The target is a DUF1016 N-terminal domain-containing protein from Capnocytophaga, and the sequence used here may be a single domain of it.

Target sequence: MKKEVTLQESLITDLRTLINEARNKVALIVNTEITLLYWHIGKRINEEVLGNQRAEYGKQIVSTLSTQLTKEYGRGFELRNLRRMMQFAELFPDFQIVAPLARQLSWSLNSPHEPSCTSNYRK

Its site is largely helical, with aromatic and aliphatic side chains lying beside a group of arginines. The binder is an 89-residue minibinder.

Starting sequence: DDDISLLSDDQIMNINLLEMLLFAYVYIAKLNGESRESAEKKVEDYYIKFLKEDDDDDDDDDDDDANELYYRILRKVYRAALRVIKRLL

Co-folded model of the target and the binder:
């Protein structure tokens, strides 16, 4: 008469949790750094465009940057994505605000099991 | 159920950008004391605009399974932004 090991199911579940939590933590760190990169790209382009008051200059520089960055770093730097980075930096022009926010946003989405409300978790 | 290894680097970058911009609108709405309805409208309007820009991509050689997953994840990001609005506003 064989006893199947219920402990194996608990062990495998615990190991899955450990592996997934570590992977999520690494992904959160990477996402935070990527968010800050996109902000810095958008900020720097916005400063260049603002320094010139011509709308045509702004279109030309962003399109030229998109062509060069796409060639060097891939299609993710297509024109629409550069404009999205510029819009993000317009919404948050102050680095002191965006840096802690970038960490919170990535943490919120990459760790859905973390309590977001502290009213039910008291010691 | 959602295997993100199917997604291209471009699709992952687009998901990150949508997340950033939708949650930027949520945070600004909270700072400005906007109503829940106003914040939901701004998030919805941006999400629709984002989807229209992605539909203008003329490359139809993409994997159909990856595209289905991509748009499902975009929708999950949108719904997550709506949930945060309901909690915060």
């Amino acid at each position: 008469m064989k006893k199947e090991v219920t402990l194996q199911e608990s062990l495998i579940t615990d190991l899955r949790t450990l592996i997934n939590e570590a992977r999520n933590k690494v992904a959160l760190i990477v996402n935070t750094e990527i968010t800050l990169l996109y902000w810095h790209i958008g900020k720097r382009i916005n400063e260049e465009v603002l320094g010139n008051q011509r709308a045509e200059y702004g279109k030309q520089i962003v399109s030229t940057l998109s062509t060069q960055l796409t060639k060097e770093y891939g299609r993710g730097f297509e024109l629409r994505n550069l404009r999205r980075m510029m819009q993000f930096a317009e919404l948050f022009p102050d680095f002191q605000i965006v840096a802690p926010l970038a960490r919170q946003l990535s943490w919120s989405l990459n760790s859905p099991h973390e309590p977001s409300c502290t009213s039910n978790y008291r010691k | 159920d959602d295997d993100i290894s199917l997604l291209s680097d471009d699709q992952i970058m687009n998901i990150n950008l949508l997340e950033m911009l939708l949650f930027a609108y949520v945070y600004i709405a909270k700072l400005n004391g906007e109503s829940r309805e106003s914040a939901e409208k701004k998030v919805e309007d941006y999400y629709i605009k984002f989807l229209k820009e992605d539909d203008d991509d003329d490359d139809d050689d993409d994997d159909d399974d990856a595209n289905e997953l991509y748009y499902r994840i975009l929708r999950k990001v949108y719904r997550a932004a709506l949930r945060v609005i309901k909690r915060l506003l």

All structures and outcomes are computed rather than measured, with each mutation's effect inferred from a predicted interface. Every design is made from, and compared with, the best so far, called the baseline.

At the start, the binder's first helix lays Met13, Leu17 and Met20 against target Tyr38, then continues across target Phe88, Leu91 and Phe92. Binder Asp10 and acidic residues of the second helix form salt bridges with target Arg75, Arg80 and Arg84.

The first design, Glu19→Leu, Tyr27→Arg and Glu53→Lys, is predicted to bind far more loosely than the baseline. It cannot be placed reliably on the target, so only the old contacts offer clues. Tyr27 rests against target Phe92 and Leu101, Glu19 meets target Leu109, and Glu53 pairs with target Arg84. Adding charge to a nonpolar patch or reversing it beside an arginine could each be costly.

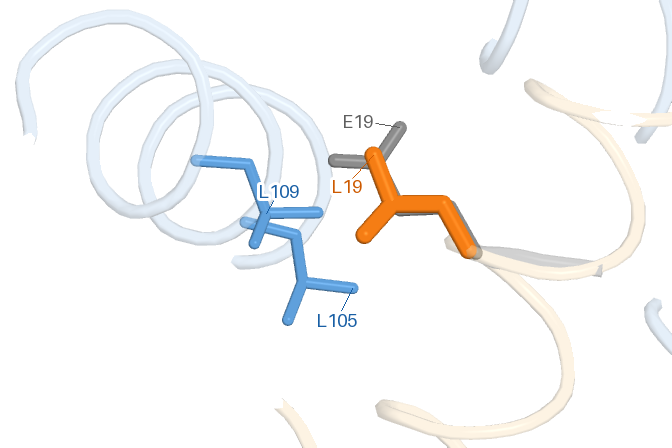
Glu19→Leu, overlaid on the earlier pose near target Leu105 and Leu109, with the old side chain gray, the new one orange and target residues blue. Throughout, dashed lines are the polar contacts of just the one model drawn; the text follows the consensus of the predictions, so the two can differ.

With Ile28→Leu, Glu53→Ser and Asp59→Asn, the modelled interaction suffers. Leu28 retains the contacts with target Leu91 and Phe92, but the binder shifts, Ser53 offers target Arg84 a hydrogen bond in place of a salt bridge, and Asn59 releases target Arg75. The loss of complementary charge is a plausible cause.

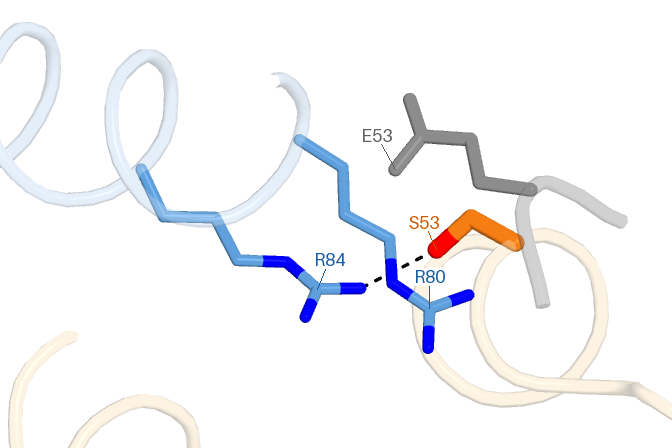
Glu53→Ser beside target Arg80 and Arg84.

The predicted effect of Met13→Ile, Tyr46→Leu and Ala80→Thr is strongly unfavorable, and no dependable pose emerges. Of the original residues, only Met13 is well engaged, lying against target Tyr38, Gly76 and Phe77. Branched isoleucine may fit there less readily than flexible methionine, although the other mutations could disturb the binder's second and third helices.

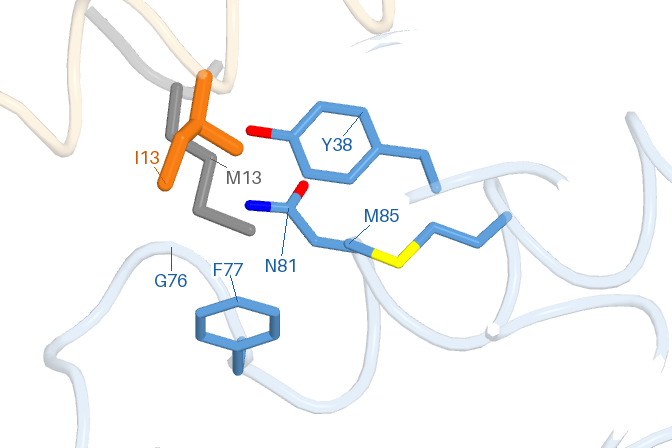
Met13→Ile among target Tyr38, Gly76, Phe77, Asn81 and Met85.

Once Leu17→Lys, Ala24→Glu and Phe50→Ile are introduced, the binder is expected to hold the target far more loosely. Its position is again uncertain. In the baseline, Leu17 meets target Tyr38, Asn81 and Arg84, Ala24 faces target Phe88 and Phe92, and Phe50 leans on target Arg84. Charges at binder positions 17 and 24 would probably have to shed water without finding a compensating partner.

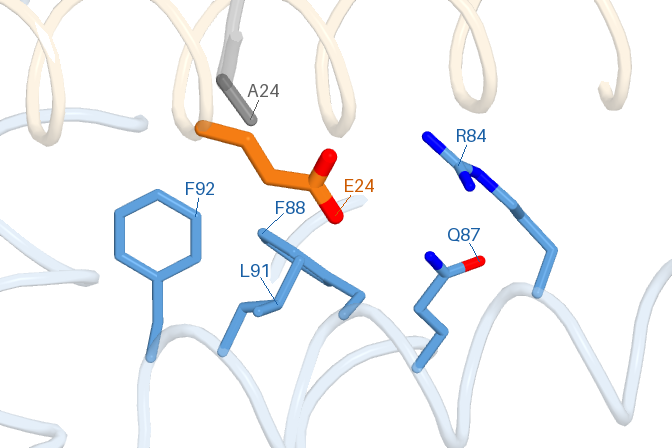
Ala24→Glu near target Phe88, Leu91 and Phe92.

For Phe50→Asp alone, the computed verdict is detrimental. Aspartate replaces packing against target Arg84 with a salt bridge, but the binder moves, and its Glu53 and Asp54 lose their own bridges to that arginine. An additional acid on the second helix seems to compete with those already present.

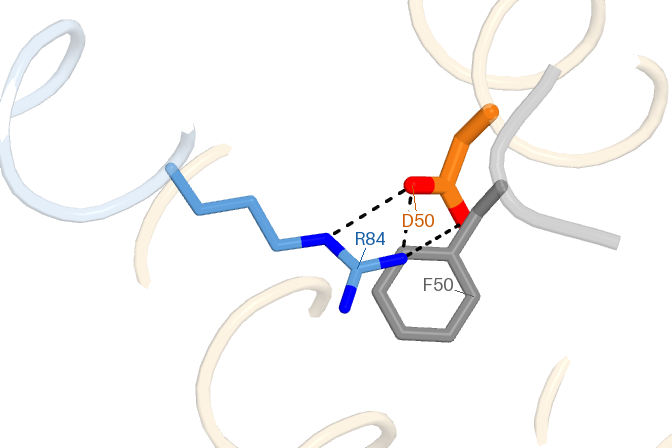
Phe50→Asp beside target Arg84.

For Ala24→Val, Glu53→Gln and Ala80→Asp, the prediction is, in short, worse binding. In a shifted pose, Val24 exchanges target Phe88 for Leu101, neutral Gln53 gives up the salt bridge to target Arg84, and Asp10 leaves target Arg75 for Arg80. Asp80 makes no lasting contact. Either the added bulk or the lost charge at the interface could be responsible.

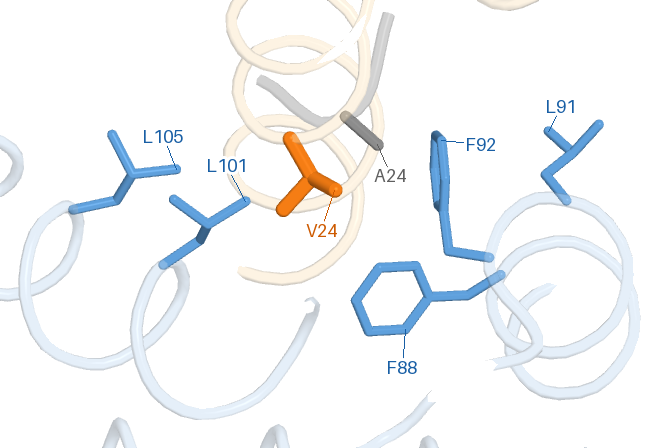
Ala24→Val near target Phe88, Phe92 and Leu101.

Ala24→Gly is predicted to be looser than the baseline. Without the methyl group that sits against target Phe88 and Phe92, the binder shifts, Tyr25 loses its hydrogen bond to target Gln87, and Ile28 leaves target Leu91. In this sequence, alanine appears to help seat the first helix.

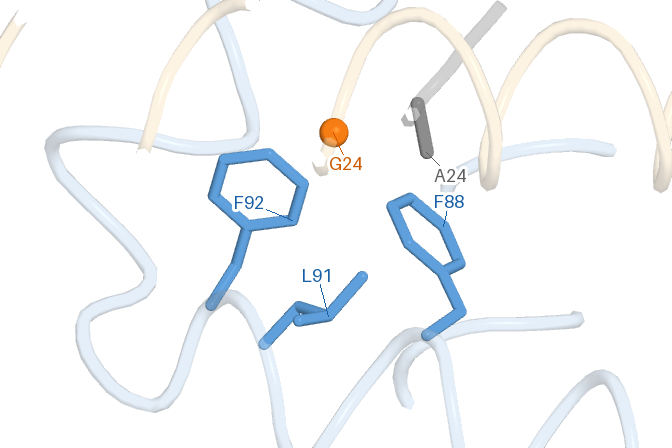
Ala24→Gly opposite target Phe88, Leu91 and Phe92.

With Asp62→Glu, the modelled interaction is essentially unaffected. The longer side chain reaches from a binder loop to form a salt bridge with target Arg75, but a flexible, exposed ion pair may be worth little. The starting sequence remains the baseline.

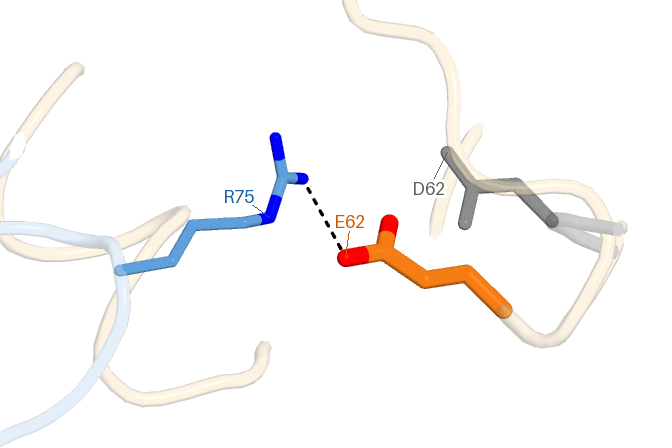
Asp62→Glu near target Arg75.

The predicted effect of Asn14→Ala, Leu31→Arg and Leu88→Glu is favorable. Ala14 gives up a hydrogen bond to target Asn81, which instead forms a backbone hydrogen bond with binder Asp10 as the pose adjusts. Arg31, far along the first helix, gains contact with target Ile97, while Glu88 in the third helix stays off the interface. No one mutation can be credited, and all three enter the baseline.

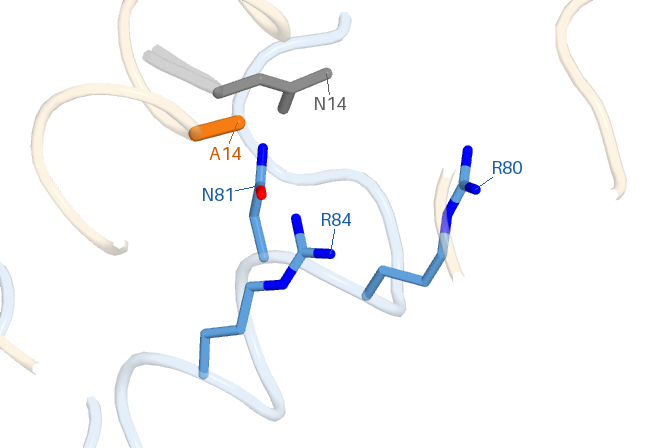
Asn14→Ala near target Arg80, Asn81 and Arg84.

Once Asn16→Leu and Lys30→Val are added, binding is expected to be far looser. Leu16 gains target Asn31, Tyr38 and Leu109, and Val30 gains target Tyr121, while Asp10 and Met13 lose contact with target Glu78 and Asn81, respectively. These contacts do not readily explain so large a decline.

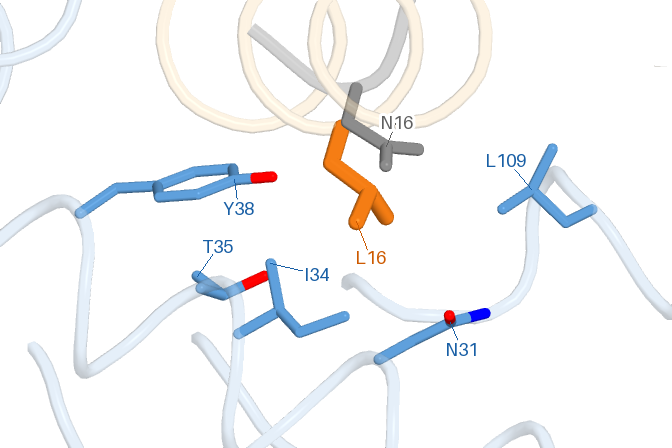
Asn16→Leu among target Asn31, Tyr38 and Leu109.

For Phe23→Pro with Glu88→Asn, the computed verdict is inconsequential, and neither is kept. In a shifted pose, Pro23 retains target Leu105 and adds target Leu109, while Asn88 has no stable partner. Proline usually strains a helix, so the tolerance is surprising, and it suggests that the aromatic ring is dispensable here.

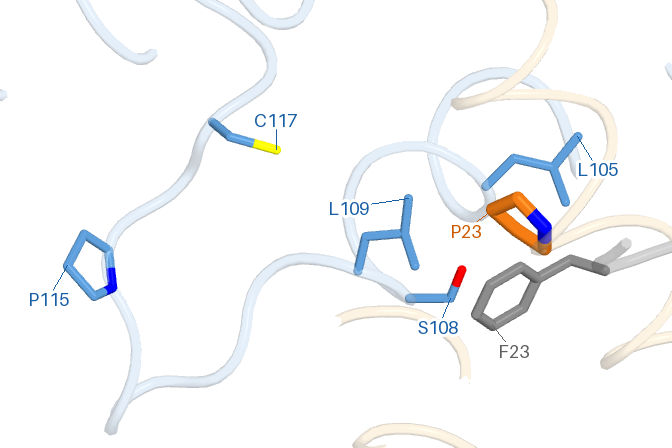
Phe23→Pro near target Leu105 and Leu109.

Glu19→Ile, Leu21→Met and Glu88→His amount to worse predicted binding. Ile19 only grazes target Val30, and His88 remains unengaged. Met21 extends beyond target Phe88 to Gln87 and Phe92, but the binder moves and its Met20 loses target Tyr38. The longer side chain at position 21 may be displacing the helix.

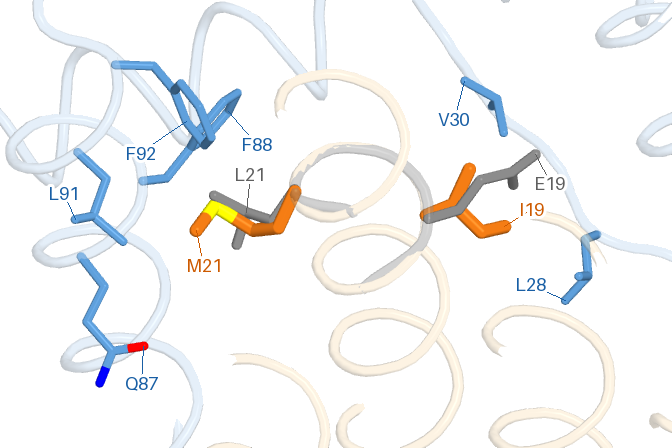
Leu21→Met and Glu19→Ile, with the old binder overlaid on the new pose, near target Val30, Gln87, Phe88 and Phe92.

Ala24→Arg is predicted to be far looser than the baseline. Arginine lies against target Leu91 and Phe92 and hydrogen-bonds to the backbone of the former. Further back along the shifted helix, however, Asp10 loses target Glu78 and Asn81, and Met13 loses target Phe77. Accommodating a large, charged residue here apparently disrupts distant contacts.

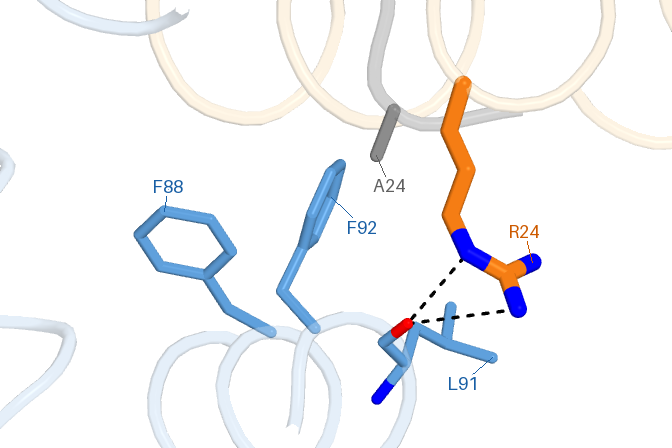
Ala24→Arg opposite target Phe88, Leu91 and Phe92.

With Met13→Ser and Ile73→Trp, the modelled interaction is about the same, and the baseline stands. Serine replaces methionine's broad packing with a hydrogen bond to target Tyr38, while Trp73 in the third helix reaches target Leu28 in an altered pose. Both may be neutral, or a gain may conceal a loss.

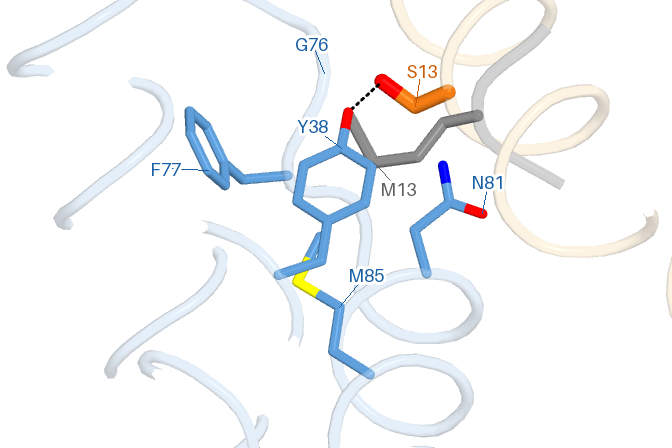
Met13→Ser among target Tyr38, Gly76, Phe77, Asn81 and Met85.

The predicted effect of Met13→Phe, Met20→Leu and Glu88→Tyr is strongly unfavorable. Phe13 lacks methionine's contacts with target Gly76 and Phe77, and Leu20 loses target Tyr38 and Phe88 while gaining target Leu105. Tyr88 finds no steady partner, and the shifted binder loses the bridge from its Asp10 to target Arg75. Rigid or branched side chains may follow this surface less closely than methionine does.

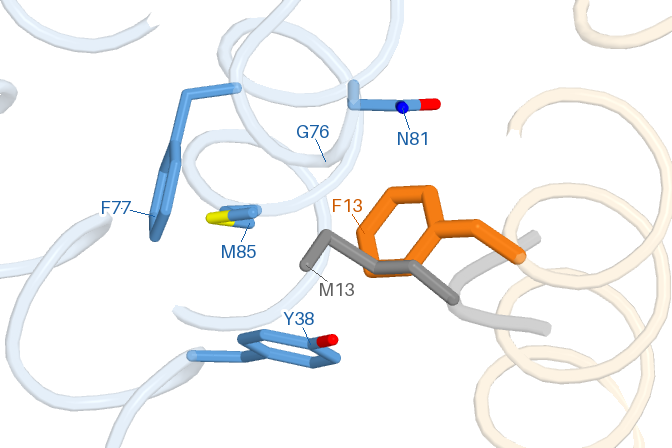
Met13→Phe among target Tyr38, Gly76, Phe77, Asn81 and Met85.

Once Glu19→Ile is made on its own, the binder is expected to bind more tightly. Glutamate only brushes target Leu105 and Pro115, whereas isoleucine settles against target Trp107, plausibly a better match for nonpolar surroundings. Ile19 joins the baseline. The decline in the earlier design containing it therefore points to the accompanying mutations, or to their combination with it.

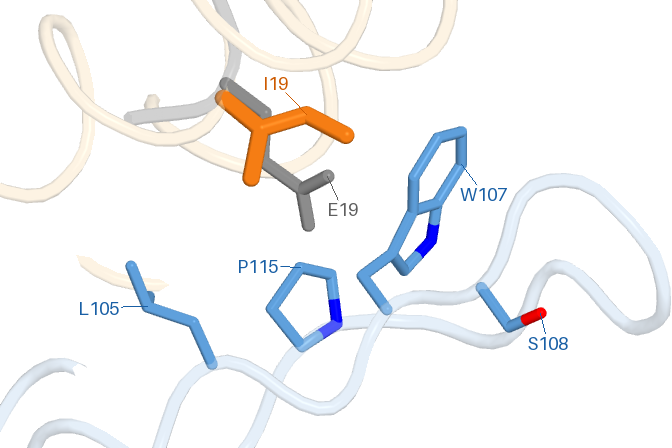
Glu19→Ile near target Leu105, Trp107 and Pro115.

For Leu17→Phe with Met20→Phe, the computed verdict is severely detrimental. Phe17 gains target Phe88 but loses target Asn81, and Phe20 trades target Tyr38 for Leu101, Ala102 and Leu105. As the binder moves, Met13 loses target Phe77 and Ile19 loses target Trp107. Together, the rings seem too bulky to preserve the helix's seating.

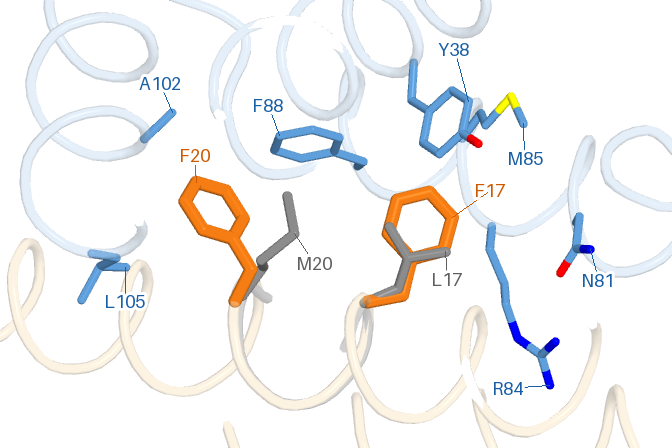
Met20→Phe and Leu17→Phe, with the old binder overlaid on the new pose, near target Tyr38, Asn81, Phe88 and Leu105.

For Asp10→Gln, Lys30→Phe and Phe50→Met, the prediction comes down to worse binding. Gln10 still touches target Arg75 but lacks aspartate's salt bridges to it and to target Arg80. Met50 stays against target Arg84 without the former backbone hydrogen bond, and Phe30 reaches target Tyr121. Lost charge pairing is again a reasonable, though unisolated, explanation.

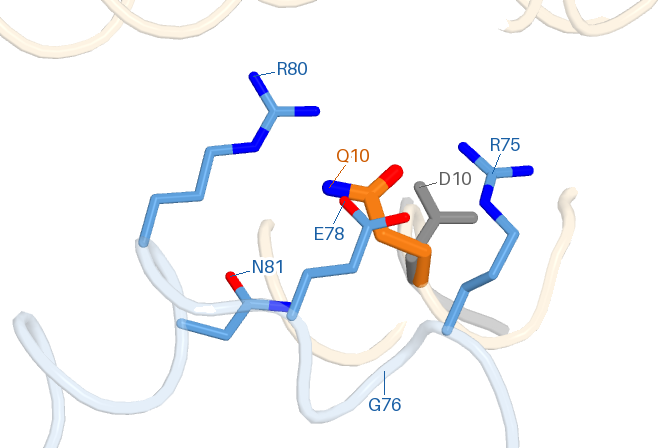
Asp10→Gln near target Arg75, Glu78, Arg80 and Asn81.

Leu21→Thr with Ala24→Gly is predicted to be tighter than the baseline. Leu21 had rested on target Arg84, Gln87 and Phe88, and Ala24 on target Phe88 and Phe92, whereas their smaller replacements only skim the surface. Meanwhile Tyr25 gains target Phe92, and Tyr27 moves from that ring to target Ile97. Reduced bulk may let these neighbors settle differently. Since glycine alone is unfavorable in the starting sequence, its effect may depend on context, or threonine may outweigh its cost. Both mutations are kept.

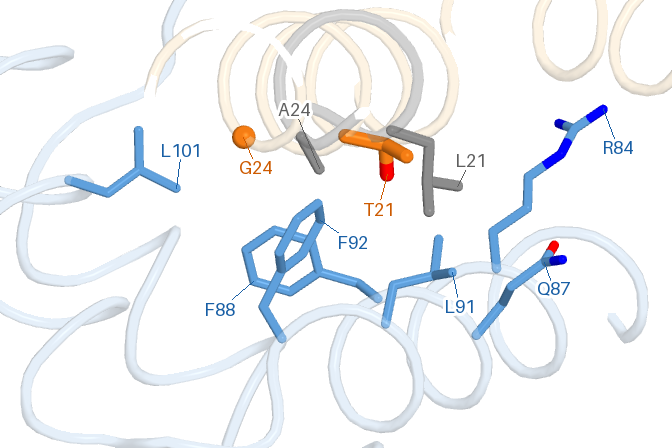
Leu21→Thr and Ala24→Gly opposite target Phe88, Leu91, Phe92 and Leu101.

This design is the best overall, carrying Asn14→Ala, Glu19→Ile, Leu21→Thr, Ala24→Gly, Leu31→Arg and Leu88→Glu. Its interface is modelled with confidence, and its predicted binding is far better than that of the start.

Final sequence: DDDISLLSDDQIMAINLLIMTLFGYVYIAKRNGESRESAEKKVEDYYIKFLKEDDDDDDDDDDDDANELYYRILRKVYRAALRVIKREL

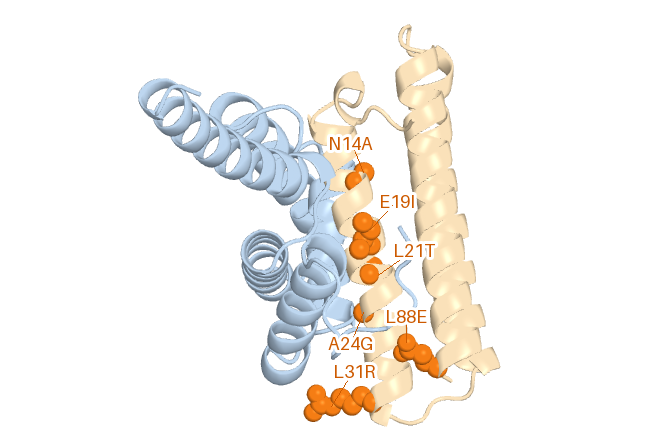
The final complex, with the target pale blue, the binder pale orange and side chains that differ from the start as orange spheres.

The predictions favor a binder whose first helix presents nonpolar side chains of moderate size. Met13, Leu17 and Met20 gather around target Tyr38 and between them reach target Phe77, Met85 and Phe88. Designs with phenylalanine at these positions fare much worse, always alongside other mutations, while serine at position 13 is tolerated in the company of Trp73. Binder Tyr25, Tyr27 and Ile28 cover the patch around target Phe92 and Ile97. Isoleucine is preferred to glutamate at position 19, the only gain traced to a single mutation, although its partner changes from target Trp107 to target Val30 in the final model. Positions 21 and 24 do best as a small pair, threonine and glycine, and every design with a residue larger than alanine at 24 fares worse.

Opposite target Arg75, Arg80 and Arg84, the predictions favor retaining the binder's acids, with Asp10, Glu53, Asp54 and Asp57 supplying the final salt bridges and Phe50 lying against target Arg84. They argue against neutralizing this acidic face, replacing Phe50 with yet another acid, or adding bulk to the middle of the first helix, where new local contacts tend to come at the expense of the overall fit.